Substitutions in a nanobody directed at a Sesamum pentatricopeptide repeat protein

The surface covered by the binder was largely helical, with an arginine-rich stretch beside a hydrophobic patch. It belonged to a mitochondrial pentatricopeptide repeat-containing protein from Sesamum, possibly represented here by a single domain. The binder was a 120-residue nanobody, numbered sequentially rather than by an antibody scheme.

Target: MRWPAVCSTPSSLARHCRALMRSCARHSVLGTGQKLHATVITSGLLDLPKTFLRNVILHMYAACGDVLAARKLFDEIPITQKDTVDWTMLMDCYSRGGLSMDALSLFVSMRREGY

Starting binder: EVQLVESGGGLVQPGGSLRLSCTTSTSSLSIYDRGWYRQAPGKQRELVASILAFDIKVYADSMKGRFTISRDNARNTVFLEMNNLTTEDTAVYYCNAMVELPDGSDEEYWGQGTQVTVSS

The predicted pose of the binder on its target:
């Protein structure tokens, strides 16, 4: 995937990638989301502070039903950087996939952490 | 605020073609996802096609190959070219836009809709 020249700074590129990832989640286009994830990694954007790219990528995988990828990103996000949406989207992904015990386990963990 | 105005709907025979247009009001807001949805009588509104950041296009599976989304940035307009229409394509077609607000939140805007009727 080739980035347009209009994204002249890493911060601007990260913002556009965040928007595109939210669109991939909205439209459940896993393939596009996966390609964007790979490009975000190779562009070094995950190293930038305060972009919330891991959170948005987690939400995309959860929305698209890729529970393993969603869980991997969930575990990578420090607890201090998680928010309620990170927990609820992963729980919903488990539930839709028929993994009710995993969803319950995550709910217990969410309540123990004070969410 | 963003305003969306659809045009180009109408009555067409099966096998025919239509081109829908959606013009967006001038805005300083960041519009990053524009698309077309449709709603047939008694059915839920469904995606037809969307044009995303970096000019990435998404089509619902049933529309792929028959419908084409495109844009003219100079005119703030998004188009939907619909070919080989069938009676199953009869619906109200809505333009949609996603905007990122300055605080980073998203806001969704809808047009009023344009009727497409495919009938003999």
């Amino acid at each position: 995937m080739r980035w347009p020249a209009v994204c002249s700074t890493p911060s601007s590129l990260a913002r556009h990638c965040r928007a595109l990832m939210r669109s991939c989640a909205r439209h459940s286009v896993l393939g596009t989301g996966q390609k964007l994830h790979a490009t975000v990694i190779t562009s070094g954007l995950l190293d930038l502070p305060k972009t919330f790219l891991r959170n948005v990528i987690l939400h995309m995988y959860a929305a698209c039903g890729d529970v393993l990828a969603a869980r991997k990103l969930f575990d990578e996000i420090p607890i201090t950087q998680k928010d309620t949406v990170d927990w609820t989207m992963l729980m919903d992904c488990y539930s839709r996939g028929g993994l009710s015990m995993d969803a319950l386990s995550l709910f217990v963990s969410m309540r123990r952490e004070g969410y | 605020e963003v305003q969306l105005v659809e045009s180009g709907g109408g009555l067409v025979q099966p096998g025919g073609s239509l081109r829908l247009s959606c013009t967006t009001s001038t805005s300083s807001l960041s519009i990053y996802d524009r698309g077309w949805y449709r709603q047939a009588p008694g059915k839920q509104r469904e995606l037809v096609a969307s044009i995303l950041a970096f000019d990435i296009k998404v089509y619902a599976d049933s529309m792929k190959g028959r419908f084409t989304i495109s844009r003219d940035n100079a005119r703030n307009t998004v188009f939907l070219e619909m070919n080989n229409l069938t009676t199953e394509d009869t619906a109200v077609y809505y333009c949609n836009a996603m905007v990122e607000l300055p605080d980073g939140s998203d806001e969704e805007y809808w047009g009023q809709g344009t009727q497409v009727t495919v009938s003999s």

Initially, binder CDR2 lay against target L20 and its neighbours, while acidic residues of CDR1 and CDR3 faced target R18, R22 and R26. All structures and effects on binding were computed, and should be read as plausible estimates rather than measurements. Each mutant was built on, and compared with, the current lead, beginning with the starting binder.

1. The mutant M98W+D106Q was classified as affinity-enhancing by prediction, and became the current lead. In CDR3, W98 lay against target R26 as methionine had, while Q106 exchanged a salt bridge to target R22 for packing there and a hydrogen bond to R26. Binder Y37, N96 and E108 lost their bonds to R26. An indole suits the flat face of arginine and may have compensated, although neither substitution was isolated.

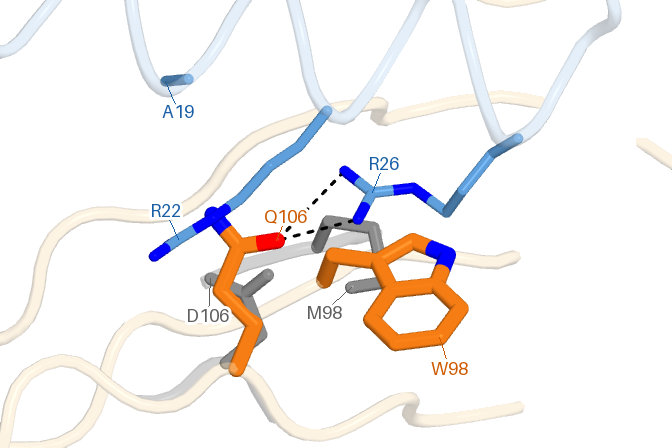
D106Q and M98W near target A19, R22 and R26, with old side chains gray, new ones orange and target residues blue. The close-ups each come from a single predicted structure, whose polar contacts are dashed; only those that persist from model to model count as bonds in the text.

2. When D33W+F54L was introduced, predicted affinity fell sharply, and no reliable binding mode emerged. In CDR1, D33 had bonded to target S23 and R26; in CDR2, F54 had touched target W3, L13, H16, C17 and L20. Losing either the charge or the ring could have been responsible.

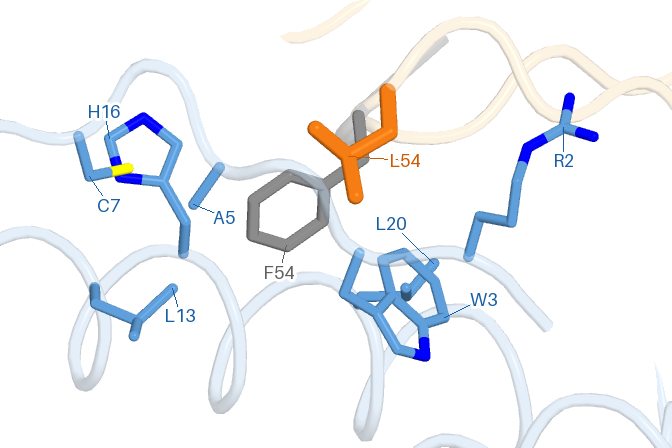
F54L, laid onto the earlier pose, among target W3, L13, H16 and L20.

3. With Y32I+Q106E, engagement was expected to be impaired. I32 in CDR1 retained the contact with target A19, and E106 formed salt bridges to target R22 and R26. Binder E100 also paired with target R15, but binder F54 left target L13. Additional charge pairs thus did not guarantee a better design.

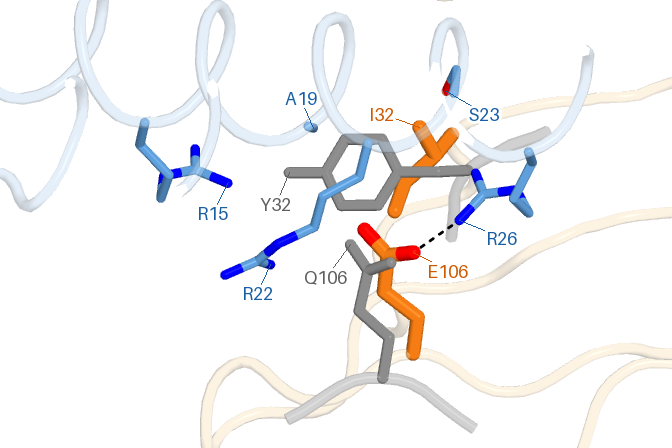
Q106E and Y32I with target R15, A19, R22 and R26.

4. S28I+G104I was classed as raising predicted affinity, and both substitutions were carried forward. Position 28 in CDR1 made no persistent contact before or after. I104 in CDR3 kept the glycine's backbone hydrogen bond to target R22 and added packing against target R18 and F52, making it the likelier, though unproven, contributor. Binder Y32 also reached target H16, and binder E100 paired with R22.

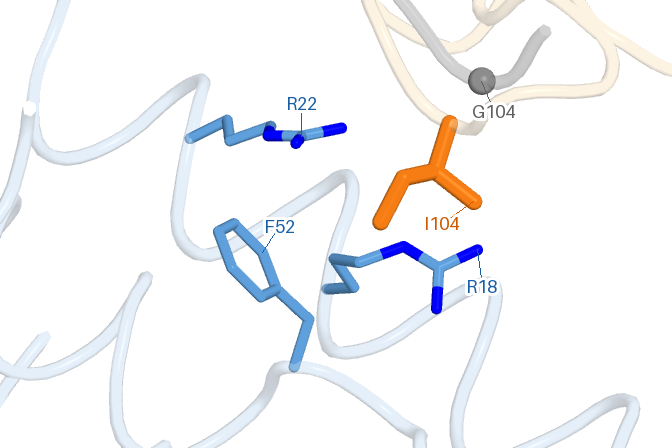
G104I with target R18, R22 and F52.

5. When V58T was placed in CDR2, modelled affinity dropped steeply. Valine had rested on target V29, whereas threonine only grazed V29 and H27. New hydrogen bonds formed elsewhere, but binder D33 lost its bond to target S23. Since the two side chains are similar in size, the polar hydroxyl was probably the liability.

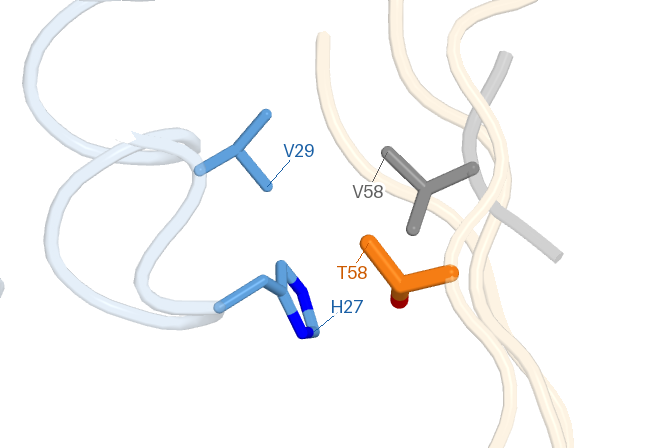
V58T with target H27 and V29.

6. On taking up S50Y, the binder was predicted to engage far more weakly. This CDR2 serine had scarcely reached target H27. Tyrosine packed against it, but binder D33, L47 and L52 all lost their contacts with that histidine, suggesting that the ring crowded them out.

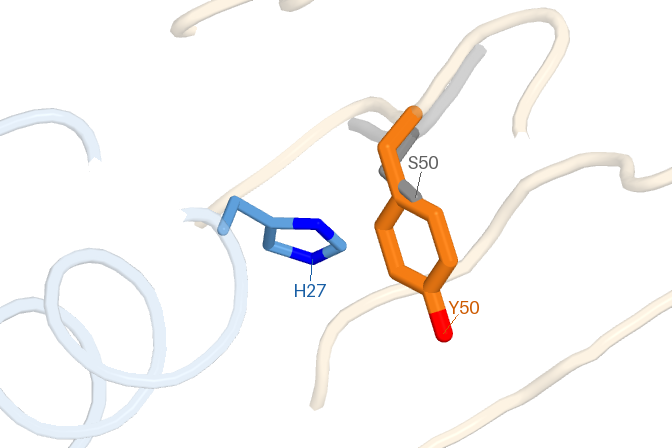
S50Y with target H27.

7. Y32S+L52N fell into the strongly affinity-reducing class by prediction. S32 kept target A19 and bonded to target R26, but no longer reached H16. L52 in CDR2 had covered target L20, S23 and H27, whereas asparagine merely brushed S23. Binder A53 and F54 also lost contacts, consistent with a loosened hydrophobic cluster.

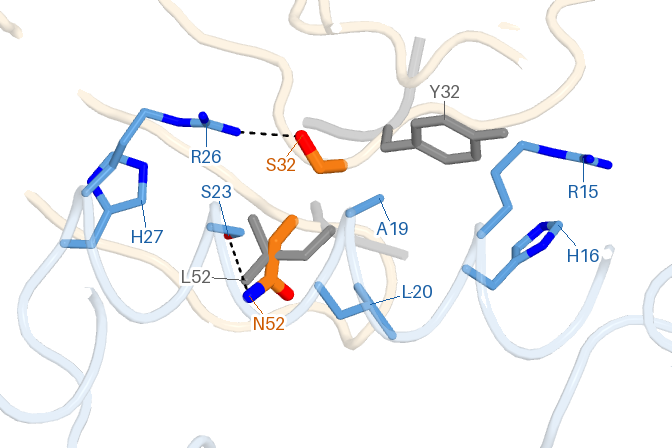
Y32S and L52N with target H16, A19, L20, S23, R26 and H27.

8. Introducing Y32H+F54W lowered the computed affinity. H32 touched target A19 but not H16. W54 retained target W3, P4 and L20 and gained M1, yet gave up C7, L13, H16 and C17. The larger ring may not have fitted where phenylalanine sat, although the histidine could have shared the blame.

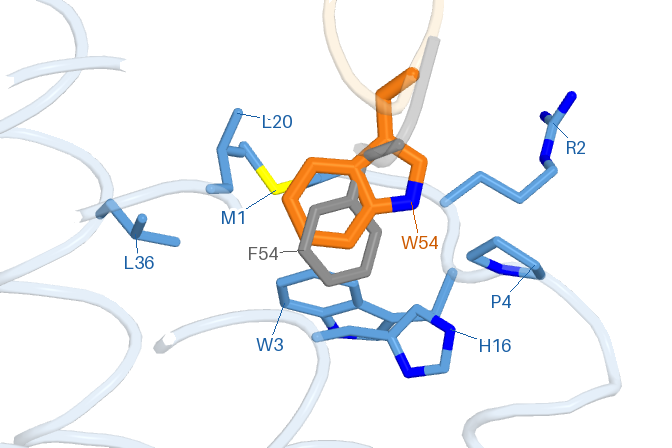
F54W with target M1, W3, P4, H16 and L20.

9. With S50A+E100D, engagement was likely to be weakened, according to the prediction. A50 packed against target H27, as did binder D33 and Y37, while binder L52 withdrew from it. In CDR3, the shorter D100 kept the salt bridge to target R22 but lost that to R18, plausibly for lack of reach.

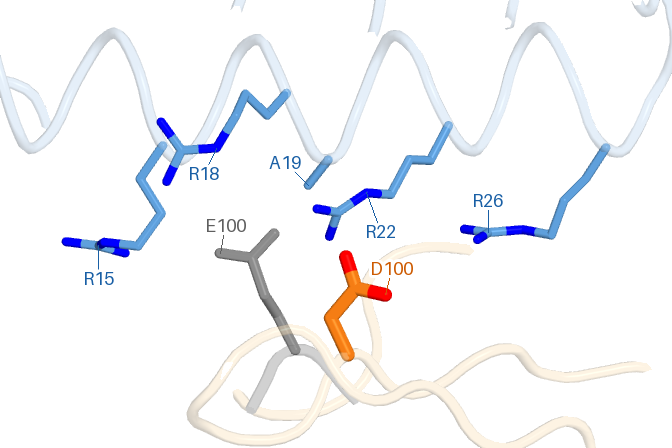
E100D with target R15, R18 and R22.

10. D33N+E100P was predicted to be severely affinity-reducing, and could not be placed on the target with confidence. The pair removed the carboxylates that had bound target R26 and target R18 and R22, respectively. Proline may also have distorted CDR3, so the cause could not be assigned.

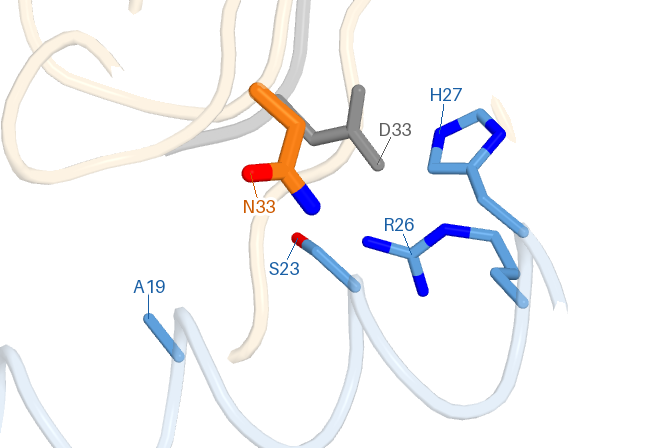
D33N, laid onto the earlier pose, with target S23, R26 and H27.

11. When D33E was introduced, predicted affinity rose, and this mutant became the current lead. Glutamate preserved the hydrogen bonds to target S23 and H27 and the salt bridge to R26. Binder L52 lost target H27, and binder V58 lost target V29. The contacts did not explain the gain, though the longer side chain may have allowed better bonding geometry.

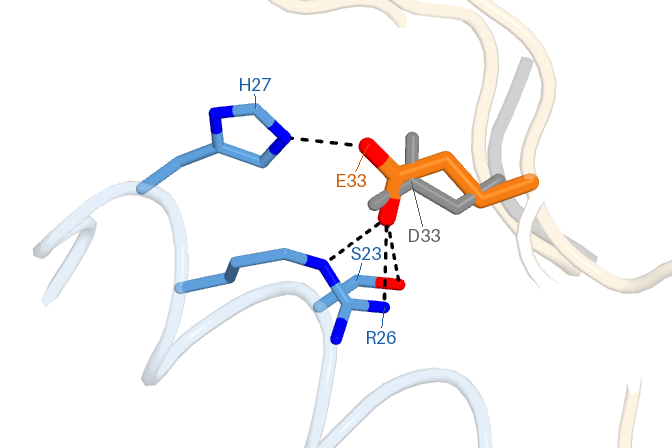
D33E with target S23, R26 and H27.

12. With E33Q+E100Q, engagement was expected to be greatly impaired, and the modelled placement became unreliable. Amides preserve the size of glutamate and can still form hydrogen bonds, but cannot form salt bridges to target R18, R22 and R26. Charge therefore appeared necessary at one or both positions.

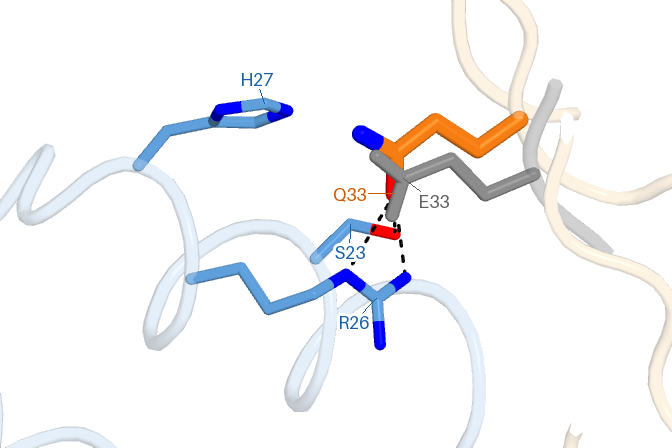
E33Q with target S23, R26 and H27.

13. W98L+I104G was assigned a large reduction in predicted affinity. L98 still lay against target R26, but G104 lost both the packing on target R18 and F52 and the backbone bond to R22. Binder Q106 lost its bond to R26, while binder E108 regained a salt bridge there. The result supported bulk in CDR3 without separating the two positions.

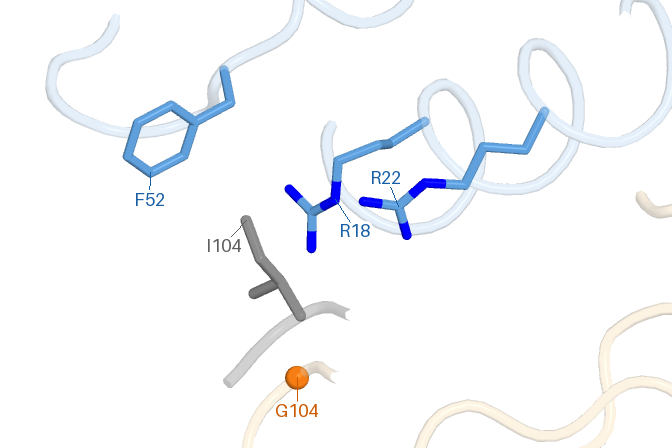
I104G with target R18, R22 and F52.

14. When L52Y+I104Y was put into the binder, computed affinity fell markedly, leaving no dependable pose. Binder L52 had fitted against target L20 and S23, and binder I104 against target R18 and F52. One or both sites presumably could not accommodate a rigid, polar-tipped ring.

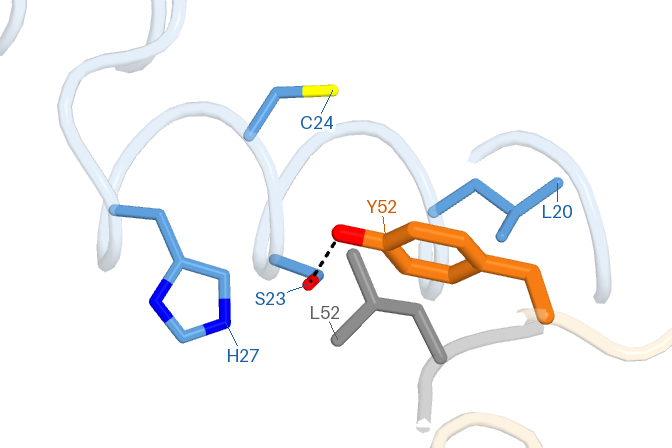
L52Y with target L20, S23, C24 and H27.

15. With E100D alone, engagement was predicted to weaken. Aspartate lost the salt bridges to target R18 and R22 and only skimmed R15. Binder I104 also lost its R18 packing and R22 bond, although binder E107 paired with R22. As in mutant 9, the shorter acid missed R18, suggesting that length mattered as well as charge.

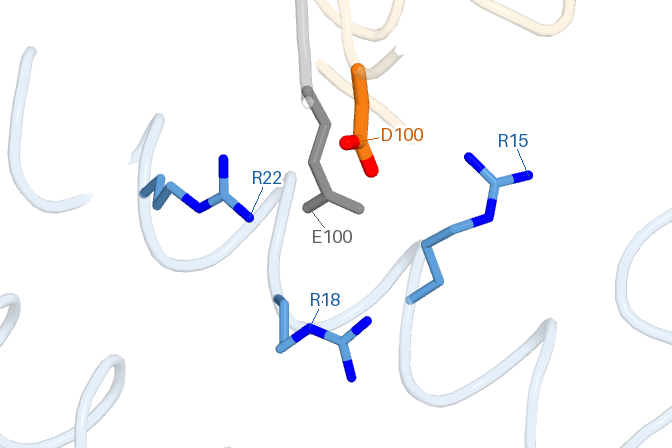
E100D with target R15, R18 and R22.

16. L52T was classified as strongly affinity-reducing in the prediction. Threonine kept target L20 but lost S23; binder A53 left L20, and binder F54 left target L13 and C17. The same neighbouring losses had occurred in mutant 7, implying that leucine helped to seat CDR2.

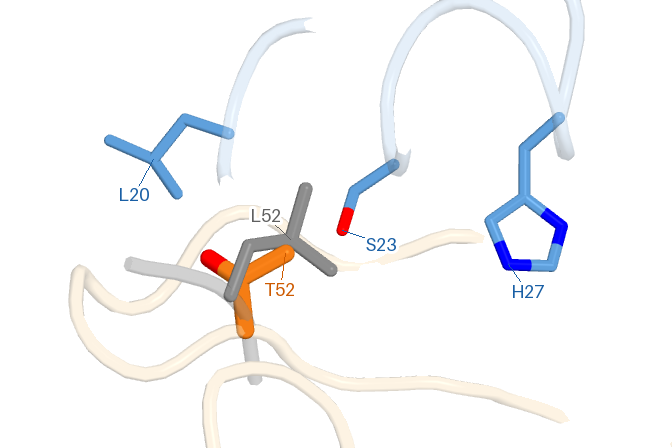
L52T with target L20, S23 and H27.

17. When E33H was introduced, predicted affinity dropped sharply, and no credible complex was obtained. Histidine could not replace the carboxylate that had linked target S23, H27 and R26. This single substitution reinforced the inference from mutants 2, 10 and 12 that position 33 needed an acid.

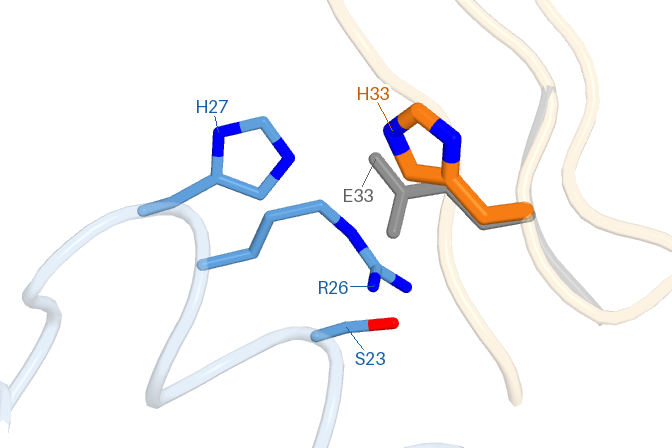
E33H, laid onto the earlier pose, with target S23, R26 and H27.

18. With Y32F, engagement was expected to be roughly preserved, and the current lead was retained. Phenylalanine kept target H16 and A19 and added R15, while binder E100 exchanged its salt bridge to target R22 for one to R15. The tyrosine hydroxyl thus appeared dispensable.

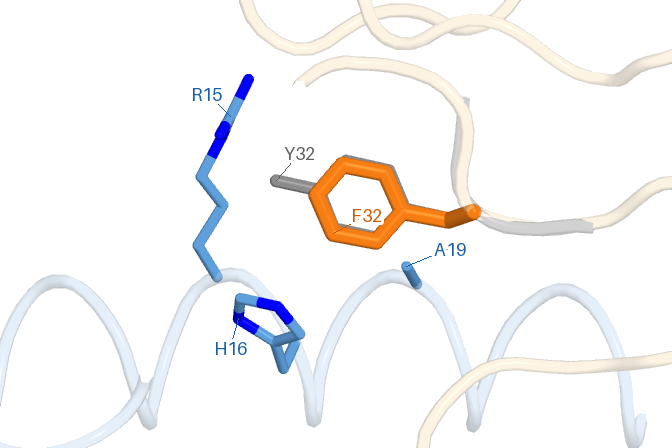
Y32F with target R15, H16 and A19.

The best design was mutant 11, carrying S28I+D33E+M98W+G104I+D106Q. It was predicted to bind far better than the starting binder, with a confidently modelled interface.

Final binder: EVQLVESGGGLVQPGGSLRLSCTTSTSILSIYERGWYRQAPGKQRELVASILAFDIKVYADSMKGRFTISRDNARNTVFLEMNNLTTEDTAVYYCNAWVELPDISQEEYWGQGTQVTVSS

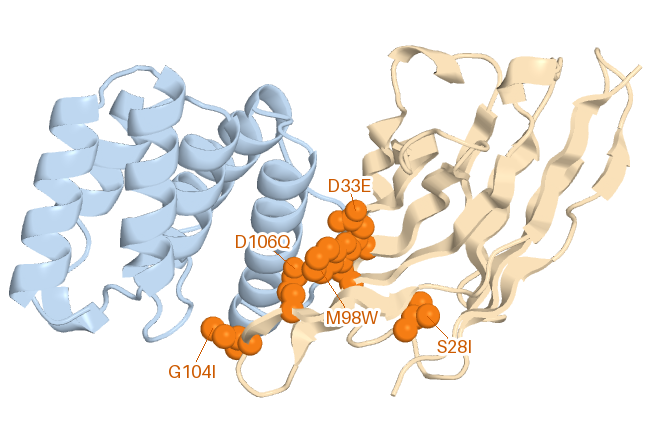
The final complex, with the target pale blue, the binder pale orange and side chains differing from the start as orange spheres.

Overall, the predictions favored two long acids on the binder: glutamate at 33, bridging target S23, R26 and H27, and glutamate at 100, reaching target R18 and R22. Beside them, they favored a hydrophobic CDR2, with L52 and F54 on the patch around target L20 and valine at 58, and tyrosine or phenylalanine at 32 over target H16 and A19. In CDR3, binder W98 and Q106 engaged target R26, and binder I104 lay against target R18 and F52, although these were only tested in pairs. The predictions argued against removing the charge at 33, shortening the acid at 100, placing small polar residues at 52 or 58, and adding a bulky ring at 50. Larger rings at 52, 54 and 104 were also disfavored, on the weaker evidence of paired substitutions.